# An antibody Fv against a LytTR-type domain

The starting design was an antibody Fv, a paired heavy and light variable domain, set against an HTH LytTR-type domain-containing protein from Lachnospiraceae. All structures and binding effects here were computed, not measured, and may be mistaken.

Target sequence: MRRNRQLFINTRNRGITIDADKILYIESVSRKVKIHTMQEIVEAYAALGELERQLGGSFYRCHRGYLVNMAHIREYKSDCITLTGGDTVYLTKKKYGEFVNTYMWYLQNGGAFSV

Starting Fv: VH: EVQLAESGGGLVQPGGSLRLSCAASGFTLSDYELHWVRQVTGNGLEWVSTIWFHLGINYSDSVKGRFTVSRENAKNALFLQINGLRAGDTAVYYCARGNEGFPPGMALWGRGTLVTVSS VL: DIQMTQSPSSLSASLGDRVTITCRASQTIFYFLNWYQQKPGKAPKLLIYGASTRHIGVPSRFSGSGSGTDFTLTISSLQPEDFATYYCQQGYPFGANTFGQGTRLEIK

Co-folded model of the target and the binder:
């Protein structure tokens, strides 16, 4: 599907829709996820792996507990990724090389870019 | 110790050619962005070329068609073949490596090698 | 290639002064702007990358700001070792890495 897909999730037996391009990153906390957007944090009962499959495209699983939107990466170092707005997400040593390759291909192939 | 060392500079006639080398020690060249930057004595820095990991090579407009960058991973070395040399190509040529992260920046520099084009 | 224009071309300042140097790109480079310091006879040193991030070991008196086309390097309290030439450089991924023409900073 398109990289700007909408995410459909259930909260309290109610479906909600979140524009994927508004999502900065998603973190797993127990059986919930915290979906960090430009404006707010949305909590939902969901598995990070399910959201990864639904979102695809510009989202990268940089850690077992984190899914980052590559369209919102501002900086990275060997141990962390910094998103638009200043939040940081840990980047494991094992994942660094794969992440760099993935992100550079994303940028080279017309990937969206943070402002 | 992490270092870059340029070599292959010297005196050459107009229209001539030289091959510059940049040897890396203490790190693997192919893991980084790599740059050639030149500087005429007393003047500013001029970007020459960049090799983007294994994803492509860019050249400045002033050297396109005359200069060729290559990397030999087995030698852990970057090369610049410079052809059709003109007086305006007289400069110190630096090799530079990207920083450890993003966004890009030229964090490590060699000491440079002098190319002189004379009649 | 994107043109990078620095201002001023040279300046003189006293120890302790606040110094600003500007850089303008001919088209947007977002935040992909780097600053370098070069002393006579030496290779350049990276000071600031990504418009505002200090490279490791760079004193806190150096700061960078700006985005889009207009960028500024500030030295908040000029020290004797800051006598040098300063260059901006656009570093947009997979683009040209063009430099500004430089700003020579003289102490006095």
């Amino acid at each position: 599907m398109r990289r700007n897909r909408q995410l459909f999730i259930n909260t309290r037996n109610r479906g909600i829709t979140i524009d994927a391009d508004k999502i900065l990153y998603i973190e797993s906390v127990s059986r919930k996820v915290k979906i960090h957007t430009m404006q707010e944090i949305v909590e939902a009962y969901a598995a990070l792996g399910e959201l990864e499959r639904q979102l695809g495209g510009s989202f990268y699983r940089c850690h077992r507990g984190y899914l980052v939107n590559m369209a919102h990466i501002r900086e990275y170092k060997s141990d962390c990724i910094t998103l638009t707005g200043g939040d940081t997400v840990y980047l494991t040593k094992k994942k660094y090389g794969e992440f760099v390759n993935t992100y550079m291909w994303y940028l080279q192939n017309g990937g969206a870019f943070s402002v | 110790e992490v270092q870059l060392a340029e070599s292959g500079g010297g005196l050459v006639q107009p229209g001539g050619s030289l091959r510059l080398s940049c040897a890396a020690s203490g790190f693997t060249l192919s893991d980084y962005e790599l740059h050639w930057v030149r500087q005429v004595t007393g003047n500013g820095l001029e970007w020459v070329s960049t090799i983007w990991f294994h994803l492509g090579i860019n050249y400045s407009d002033s050297v396109k068609g005359r200069f060729t960058v290559s990397r030999e991973n087995a030698k852990n070395a970057l090369f610049l073949q410079i052809n059709g040399l003109r007086a305006g190509d007289t400069a110190v040529y630096y090799c530079a490596r990207g920083n450890e992260g993003f966004p890009p920046g030229m964090a490590l520099w060699g000491r440079g090698t002098l190319v002189t084009v004379s009649s | 290639d994107i043109q990078m224009t620095q201002s001023p071309s040279s300046l003189s300042a006293s120890l302790g002064d606040r110094v600003t140097i500007t850089c303008r790109a001919s088209q947007t480079i977002f935040y992909f702007l780097n600053w370098y310091q070069q002393k006579p006879g030496k290779a350049p040193k990276l000071l600031i990358y990504g418009a505002s991030t200090r490279h490791i070991g760079v004193p806190s008196r150096f700061s960078g700001s700006g985005s889009g086309t207009d960028f500024t390097l500030t030295i908040s309290s000029l020290q004797p070792e800051d006598f040098a030439t300063y260059y901006c450089q656009q570093g947009y991924p997979f683009g040209a890495n063009t430099f500004g023409q430089g700003t020579r900073l003289e102490i006095k």

Residues are numbered sequentially along each chain, not by an antibody numbering scheme.

Heavy Phe102, in CDR-H3, lay between a target strand and helix, sharing a backbone hydrogen bond with the strand's Tyr76 and packing against that residue and the helix's Tyr103, Met104 and Leu107. Heavy Phe53 and Leu55 and light Pro93 and Phe94 also leaned on the helix. Along the strand, heavy Pro103 met Glu75, and light Tyr31 hydrogen-bonded to the backbone of Arg74. Light Phe32 and Phe30 rested on the target's tail, at Phe113 and Val115.

Each mutant was compared with the reference, meaning the best design up to that point.

## The target's tail and helix

Light Y92F was predicted to boost binding. Tyr92, in CDR-L3, had made no steady contact, whereas phenylalanine packed against the target's Phe113. Removing the hydroxyl probably let the ring settle more easily beside this nonpolar neighbor. The mutant became the reference.

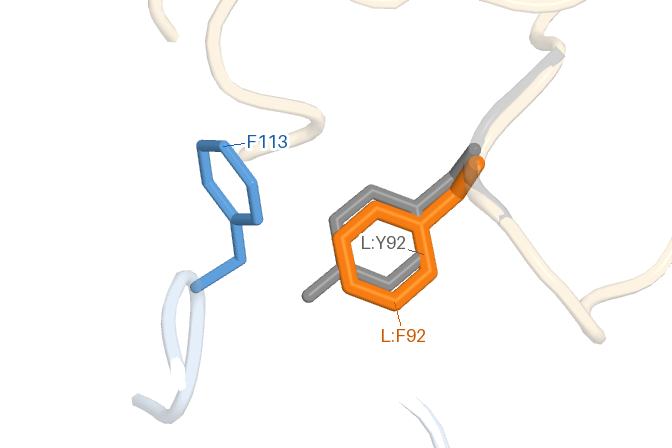
Light Y92F beside target Phe113, with the old side chain in gray, the new one in orange and target residues in blue. Dashes in these pictures mark polar contacts in a single prediction; the text follows the consensus of the predictions, so the two can differ.

Heavy L55F + light T28L + light F30W scored below the reference. Where heavy Leu55 had packed only on the target's Met104, phenylalanine also reached Asn101, Trp105 and Gln108, keeping the backbone hydrogen bond to Gln108. Light Trp30 covered Phe113 and Val115 as before, while light Leu28 lost threonine's faint touch on Val115. Elsewhere, heavy Phe102 came away from Arg74 and light Tyr31 from Phe113, which may have offset the wider helix coverage.

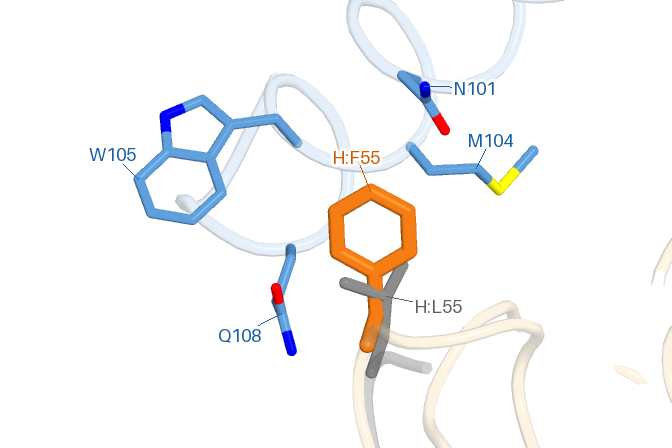
Heavy L55F with target Asn101, Met104, Trp105 and Gln108.

## The strand and the groove beside it

With light Y49I, predicted affinity fell sharply, and the Fv no longer had a reliable placement on the target. This framework tyrosine had only grazed the target's Glu75 and Lys77, so its contacts hardly explain the size of the loss. A branched, nonpolar isoleucine may suit those charged neighbors poorly, or may disturb the nearby loops.

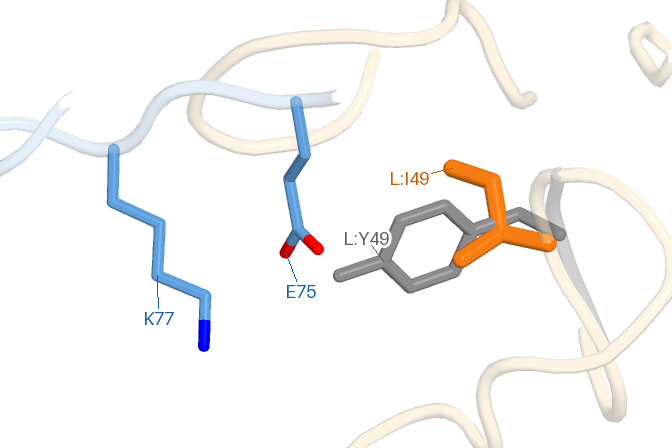
Light Y49I overlaid on the reference pose, near target Glu75 and Lys77.

Heavy F102Y was predicted to destabilize the complex severely, leaving its arrangement uncertain. In the reference, Phe102 fitted among the target's Arg74, Tyr76, Tyr103, Met104 and Leu107. Tyrosine adds only a hydroxyl, which suggests that this groove had no room or no hydrogen-bond partner for one.

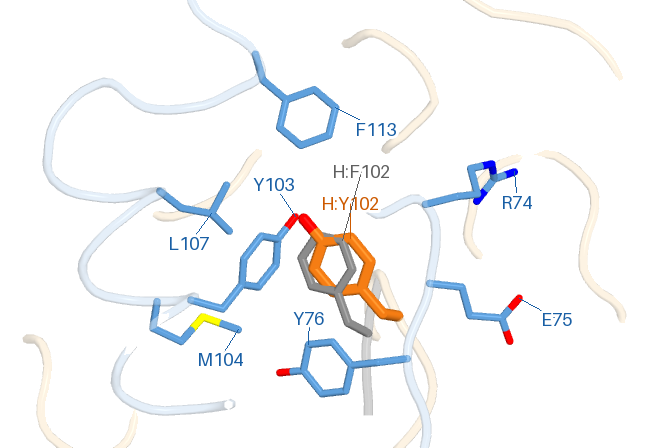
Heavy F102Y overlaid on the reference pose, among target residues including Tyr76, Tyr103, Met104 and Leu107.

Predicted binding was also far weaker with heavy F102T, again without a dependable pose. Threonine is small and polar, and presumably could not fill the space from strand to helix. Both replacements retained the backbone atoms that had bonded to the target's Tyr76, so the fit of the side chain seemed decisive.

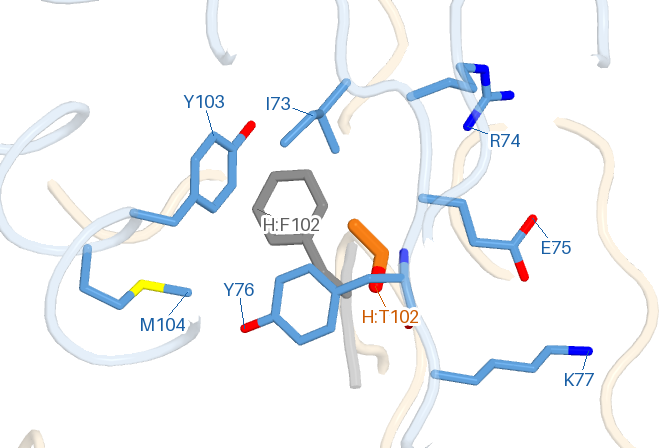
Heavy F102T overlaid on the reference pose, with the target strand from Ile73 to Lys77, plus Tyr103 and Met104.

## Loops around the groove

Light Y31D + S52A + P93A scored far below the reference and yielded no trustworthy complex. Tyr31 had bonded to the backbone of the target's Arg74 and packed on Arg74 and Phe113, Ser52 had brushed Arg74, and Pro93 had rested on Leu107. Aspartate lacks tyrosine's reach and ring, and alanine lacks proline's rigidity, so either could have contributed.

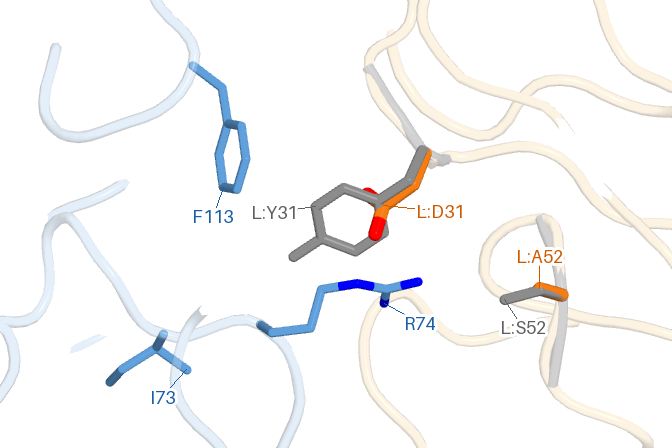
Light Y31D and S52A overlaid on the reference pose, near target Ile73, Arg74 and Phe113.

Heavy F53M + heavy F102Y + light T53I was predicted to diminish binding greatly, with no clear docking position. Heavy Phe53 had packed on the target's Met104, and light Thr53 had just reached Glu75. Since F102Y had been similarly damaging alone, this mutant said little about the other replacements.

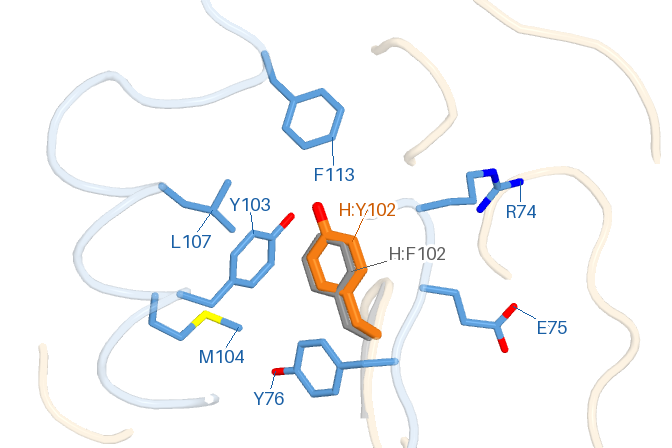
Heavy F102Y overlaid on the reference pose, with surrounding target residues including Arg74, Tyr76, Tyr103 and Leu107.

For heavy L55H + light Y31F + light F94S, predicted affinity dropped steeply and the pose became uncertain. Heavy Leu55 had touched the target's Met104, and light Phe94 had covered Met104, Leu107 and Gln108. More polar side chains probably suited that largely greasy helix face less well. Light Phe31 also lacked the hydroxyl for bonding to Arg74, so the causes could not be separated.

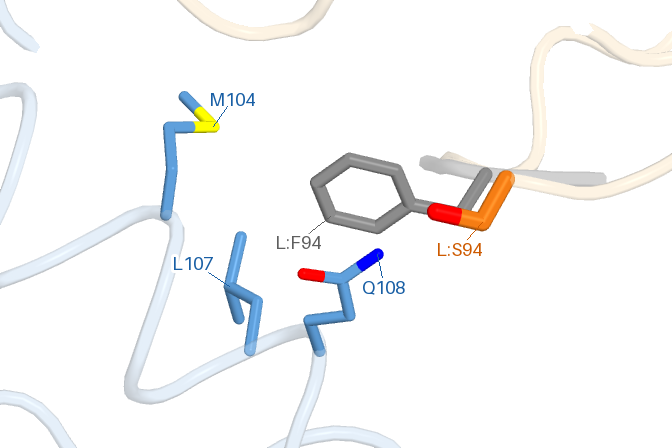
Light F94S overlaid on the reference pose, facing target Met104, Leu107 and Gln108.

Heavy F53Y + light F32M + light G50L left predicted binding much weaker and the Fv without a convincing placement. The replacements added a hydroxyl to the ring on the target's Met104 and removed a ring from Phe113. They also put bulk on light Gly50, whose backbone had hydrogen-bonded to Arg74, and leucine may have crowded that close approach.

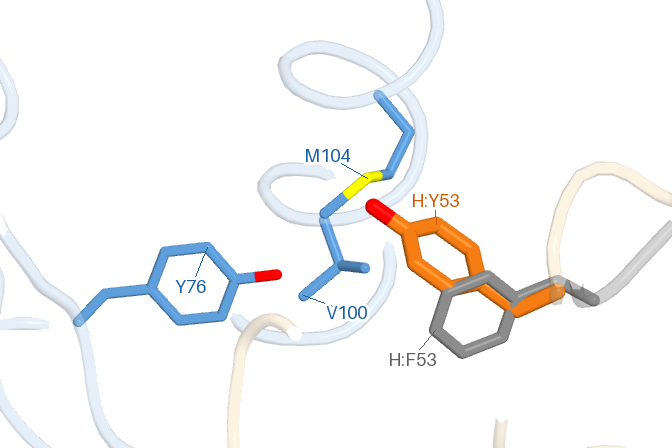
Heavy F53Y overlaid on the reference pose, near target Tyr76, Val100 and Met104.

## The rings facing the tail and helix

Heavy G101D + light F32Q + light F92Y scored far lower than the reference, and no reliable pose emerged. Heavy Gly101 had skimmed the target's Tyr76 and Tyr96, where a charged side chain might fit badly. Both light-chain replacements made the partners of Phe113 more polar. The starting design had docked with Tyr92, so that reversion was unlikely to be the whole explanation.

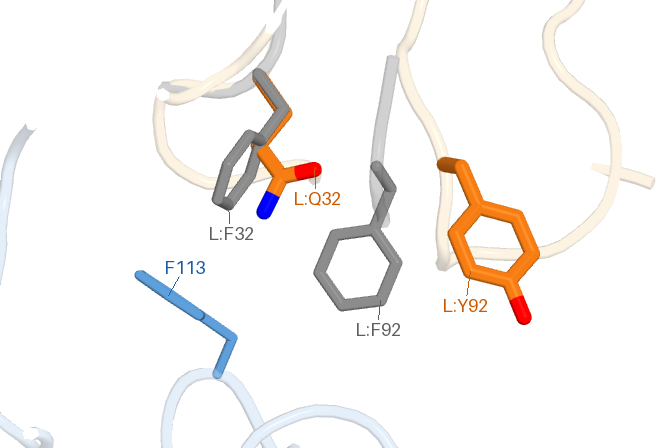
Light F92Y and F32Q overlaid on the reference pose, around target Phe113.

Heavy L55G + light F30K + light F32Y was predicted to destabilize the complex heavily, and its geometry was unresolved. Glycine removed the side chain that had met the target's Met104. Light Phe30 had covered Phe113 and Val115, and light Phe32 had met Phe113, so a charge and a hydroxyl plausibly spoiled this nonpolar patch too.

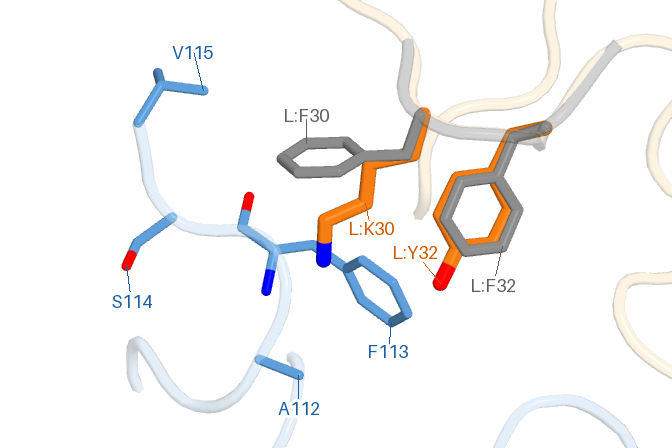
Light F30K and F32Y overlaid on the reference pose, along target Ala112, Phe113, Ser114 and Val115.

With heavy L55F + light F30W + light T53A, predicted affinity rose. Heavy Phe55 again spread over the target's Asn101, Met104, Trp105 and Gln108 and kept its backbone bond. Light Trp30 stayed on Phe113 but traded Val115 for Ser114. Light Ala53 gave up threonine's slight contact with Glu75, and light Tyr49 gained hydrogen bonds to Glu75 and Lys77.

The earlier mutant with these same two aromatic replacements had carried light T28L instead of T53A and scored below the same reference. The smaller alanine may have let Tyr49 engage the strand, or Leu28 may have been a burden. All three replacements were carried into the new reference.

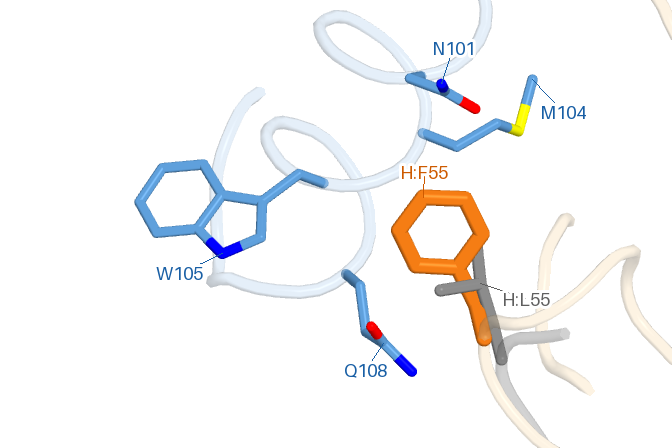
Heavy L55F against target Asn101, Met104, Trp105 and Gln108.

## Contacts along the strand

Heavy P103D + light Y31Q + light Y49R was predicted to diminish binding drastically, with no credible pose. Aspartate put a negative charge where heavy Pro103 had packed on the target's Glu75, inviting repulsion. The light-chain replacements removed the tyrosines bonded to Arg74 and to Glu75 and Lys77. Arginine might pair with Glu75, but would also face the positive Lys77.

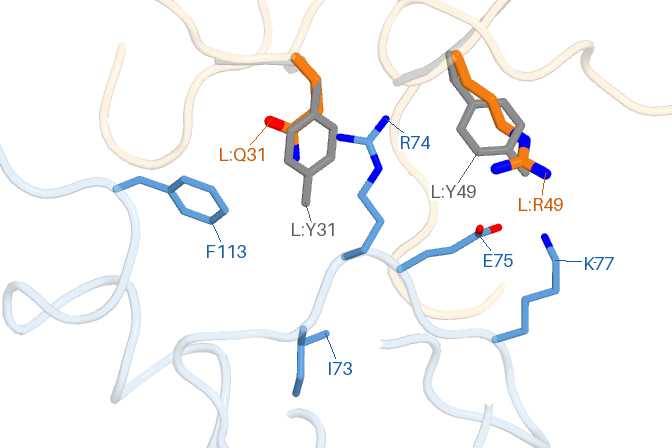
Light Y31Q and Y49R overlaid on the reference pose, with target Ile73, Arg74, Glu75, Lys77 and Phe113.

Predicted binding was far weaker for heavy F102L + light W30L + light F94H, which also lacked a settled placement. Leucines replaced the rings in the groove and on the target's Phe113 and Ser114, while a more polar histidine replaced the ring on Met104, Leu107 and Gln108. Leucine may be too small for the groove, though it was never tested alone.

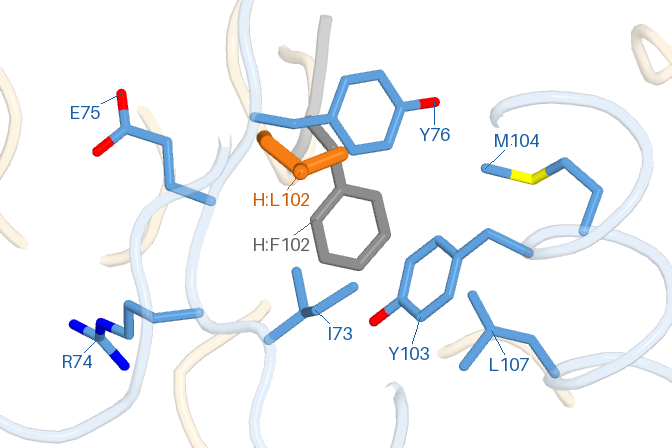
Heavy F102L overlaid on the reference pose, among target residues including Tyr76, Tyr103, Met104 and Leu107.

Light S52Y scored below the reference. Serine had lightly touched the target's Arg74, but tyrosine found no lasting contact, and light Trp30 lost its hold on Ser114. The added bulk apparently bought nothing at this edge of the interface.

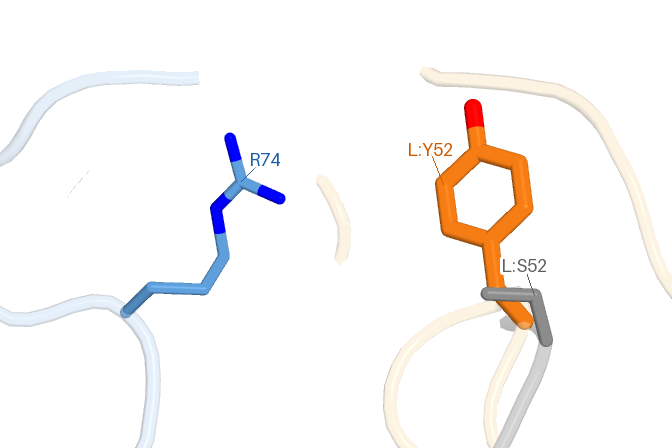
Light S52Y near target Arg74.

Light Y31F produced a large fall in predicted affinity, although the Fv still docked. The ring stayed on the target's Arg74 and Phe113, but the hydrogen bond to the Arg74 backbone vanished. Heavy Phe102 also lost Met104, and light Tyr49 lost its bond to Lys77. This one hydroxyl therefore seemed to help align the wider interface.

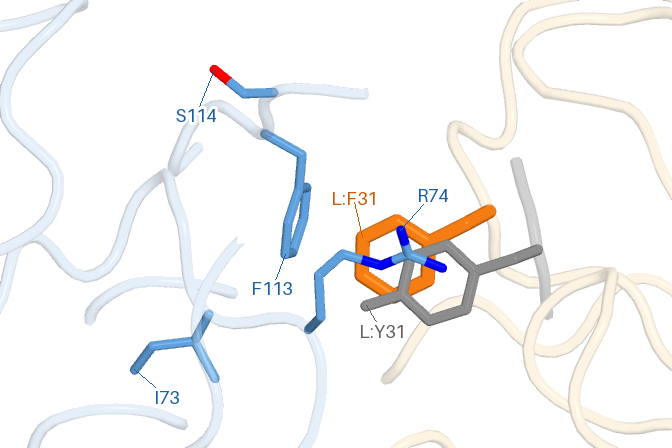
Light Y31F with target Ile73, Arg74, Phe113 and Ser114.

## The whole interface

The best design carried heavy L55F and light F30W + T53A + Y92F. Its predicted binding was much stronger than that of the starting Fv, and its modelled interface was moderately confident.

Final Fv: VH: EVQLAESGGGLVQPGGSLRLSCAASGFTLSDYELHWVRQVTGNGLEWVSTIWFHFGINYSDSVKGRFTVSRENAKNALFLQINGLRAGDTAVYYCARGNEGFPPGMALWGRGTLVTVSS VL: DIQMTQSPSSLSASLGDRVTITCRASQTIWYFLNWYQQKPGKAPKLLIYGASARHIGVPSRFSGSGSGTDFTLTISSLQPEDFATYYCQQGFPFGANTFGQGTRLEIK

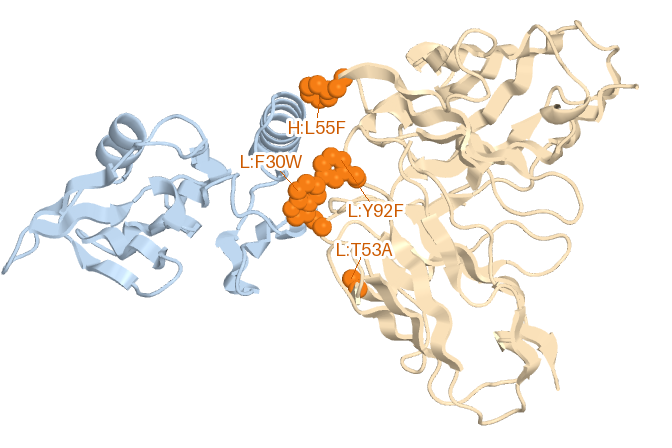
The final complex, with the target in pale blue, the Fv in pale orange and side chains that differ from the start as orange spheres.

For this target, the predictions favored phenylalanine at heavy 102, filling the groove between strand and helix while its backbone bonded to Tyr76. Along the strand they favored tyrosines, with light Tyr31 bonding to the Arg74 backbone and light Tyr49 to Glu75 and Lys77. On the nonpolar surfaces they favored aromatic rings: heavy Phe53, heavy Phe55 and light Phe94 over the helix around Met104, and light Trp30, Phe32 and Phe92 around Phe113. Of those rings, only Phe92 was supported by a single replacement.

The predictions argued against tyrosine or threonine at heavy 102, isoleucine at light 49, a bulky ring at light 52, and losing the hydroxyl at light 31. Less directly, they disfavored polar or charged side chains against the helix and tail. A hydroxyl appeared to earn its place where the target offered a hydrogen-bond partner, and a plain ring fared better where it did not.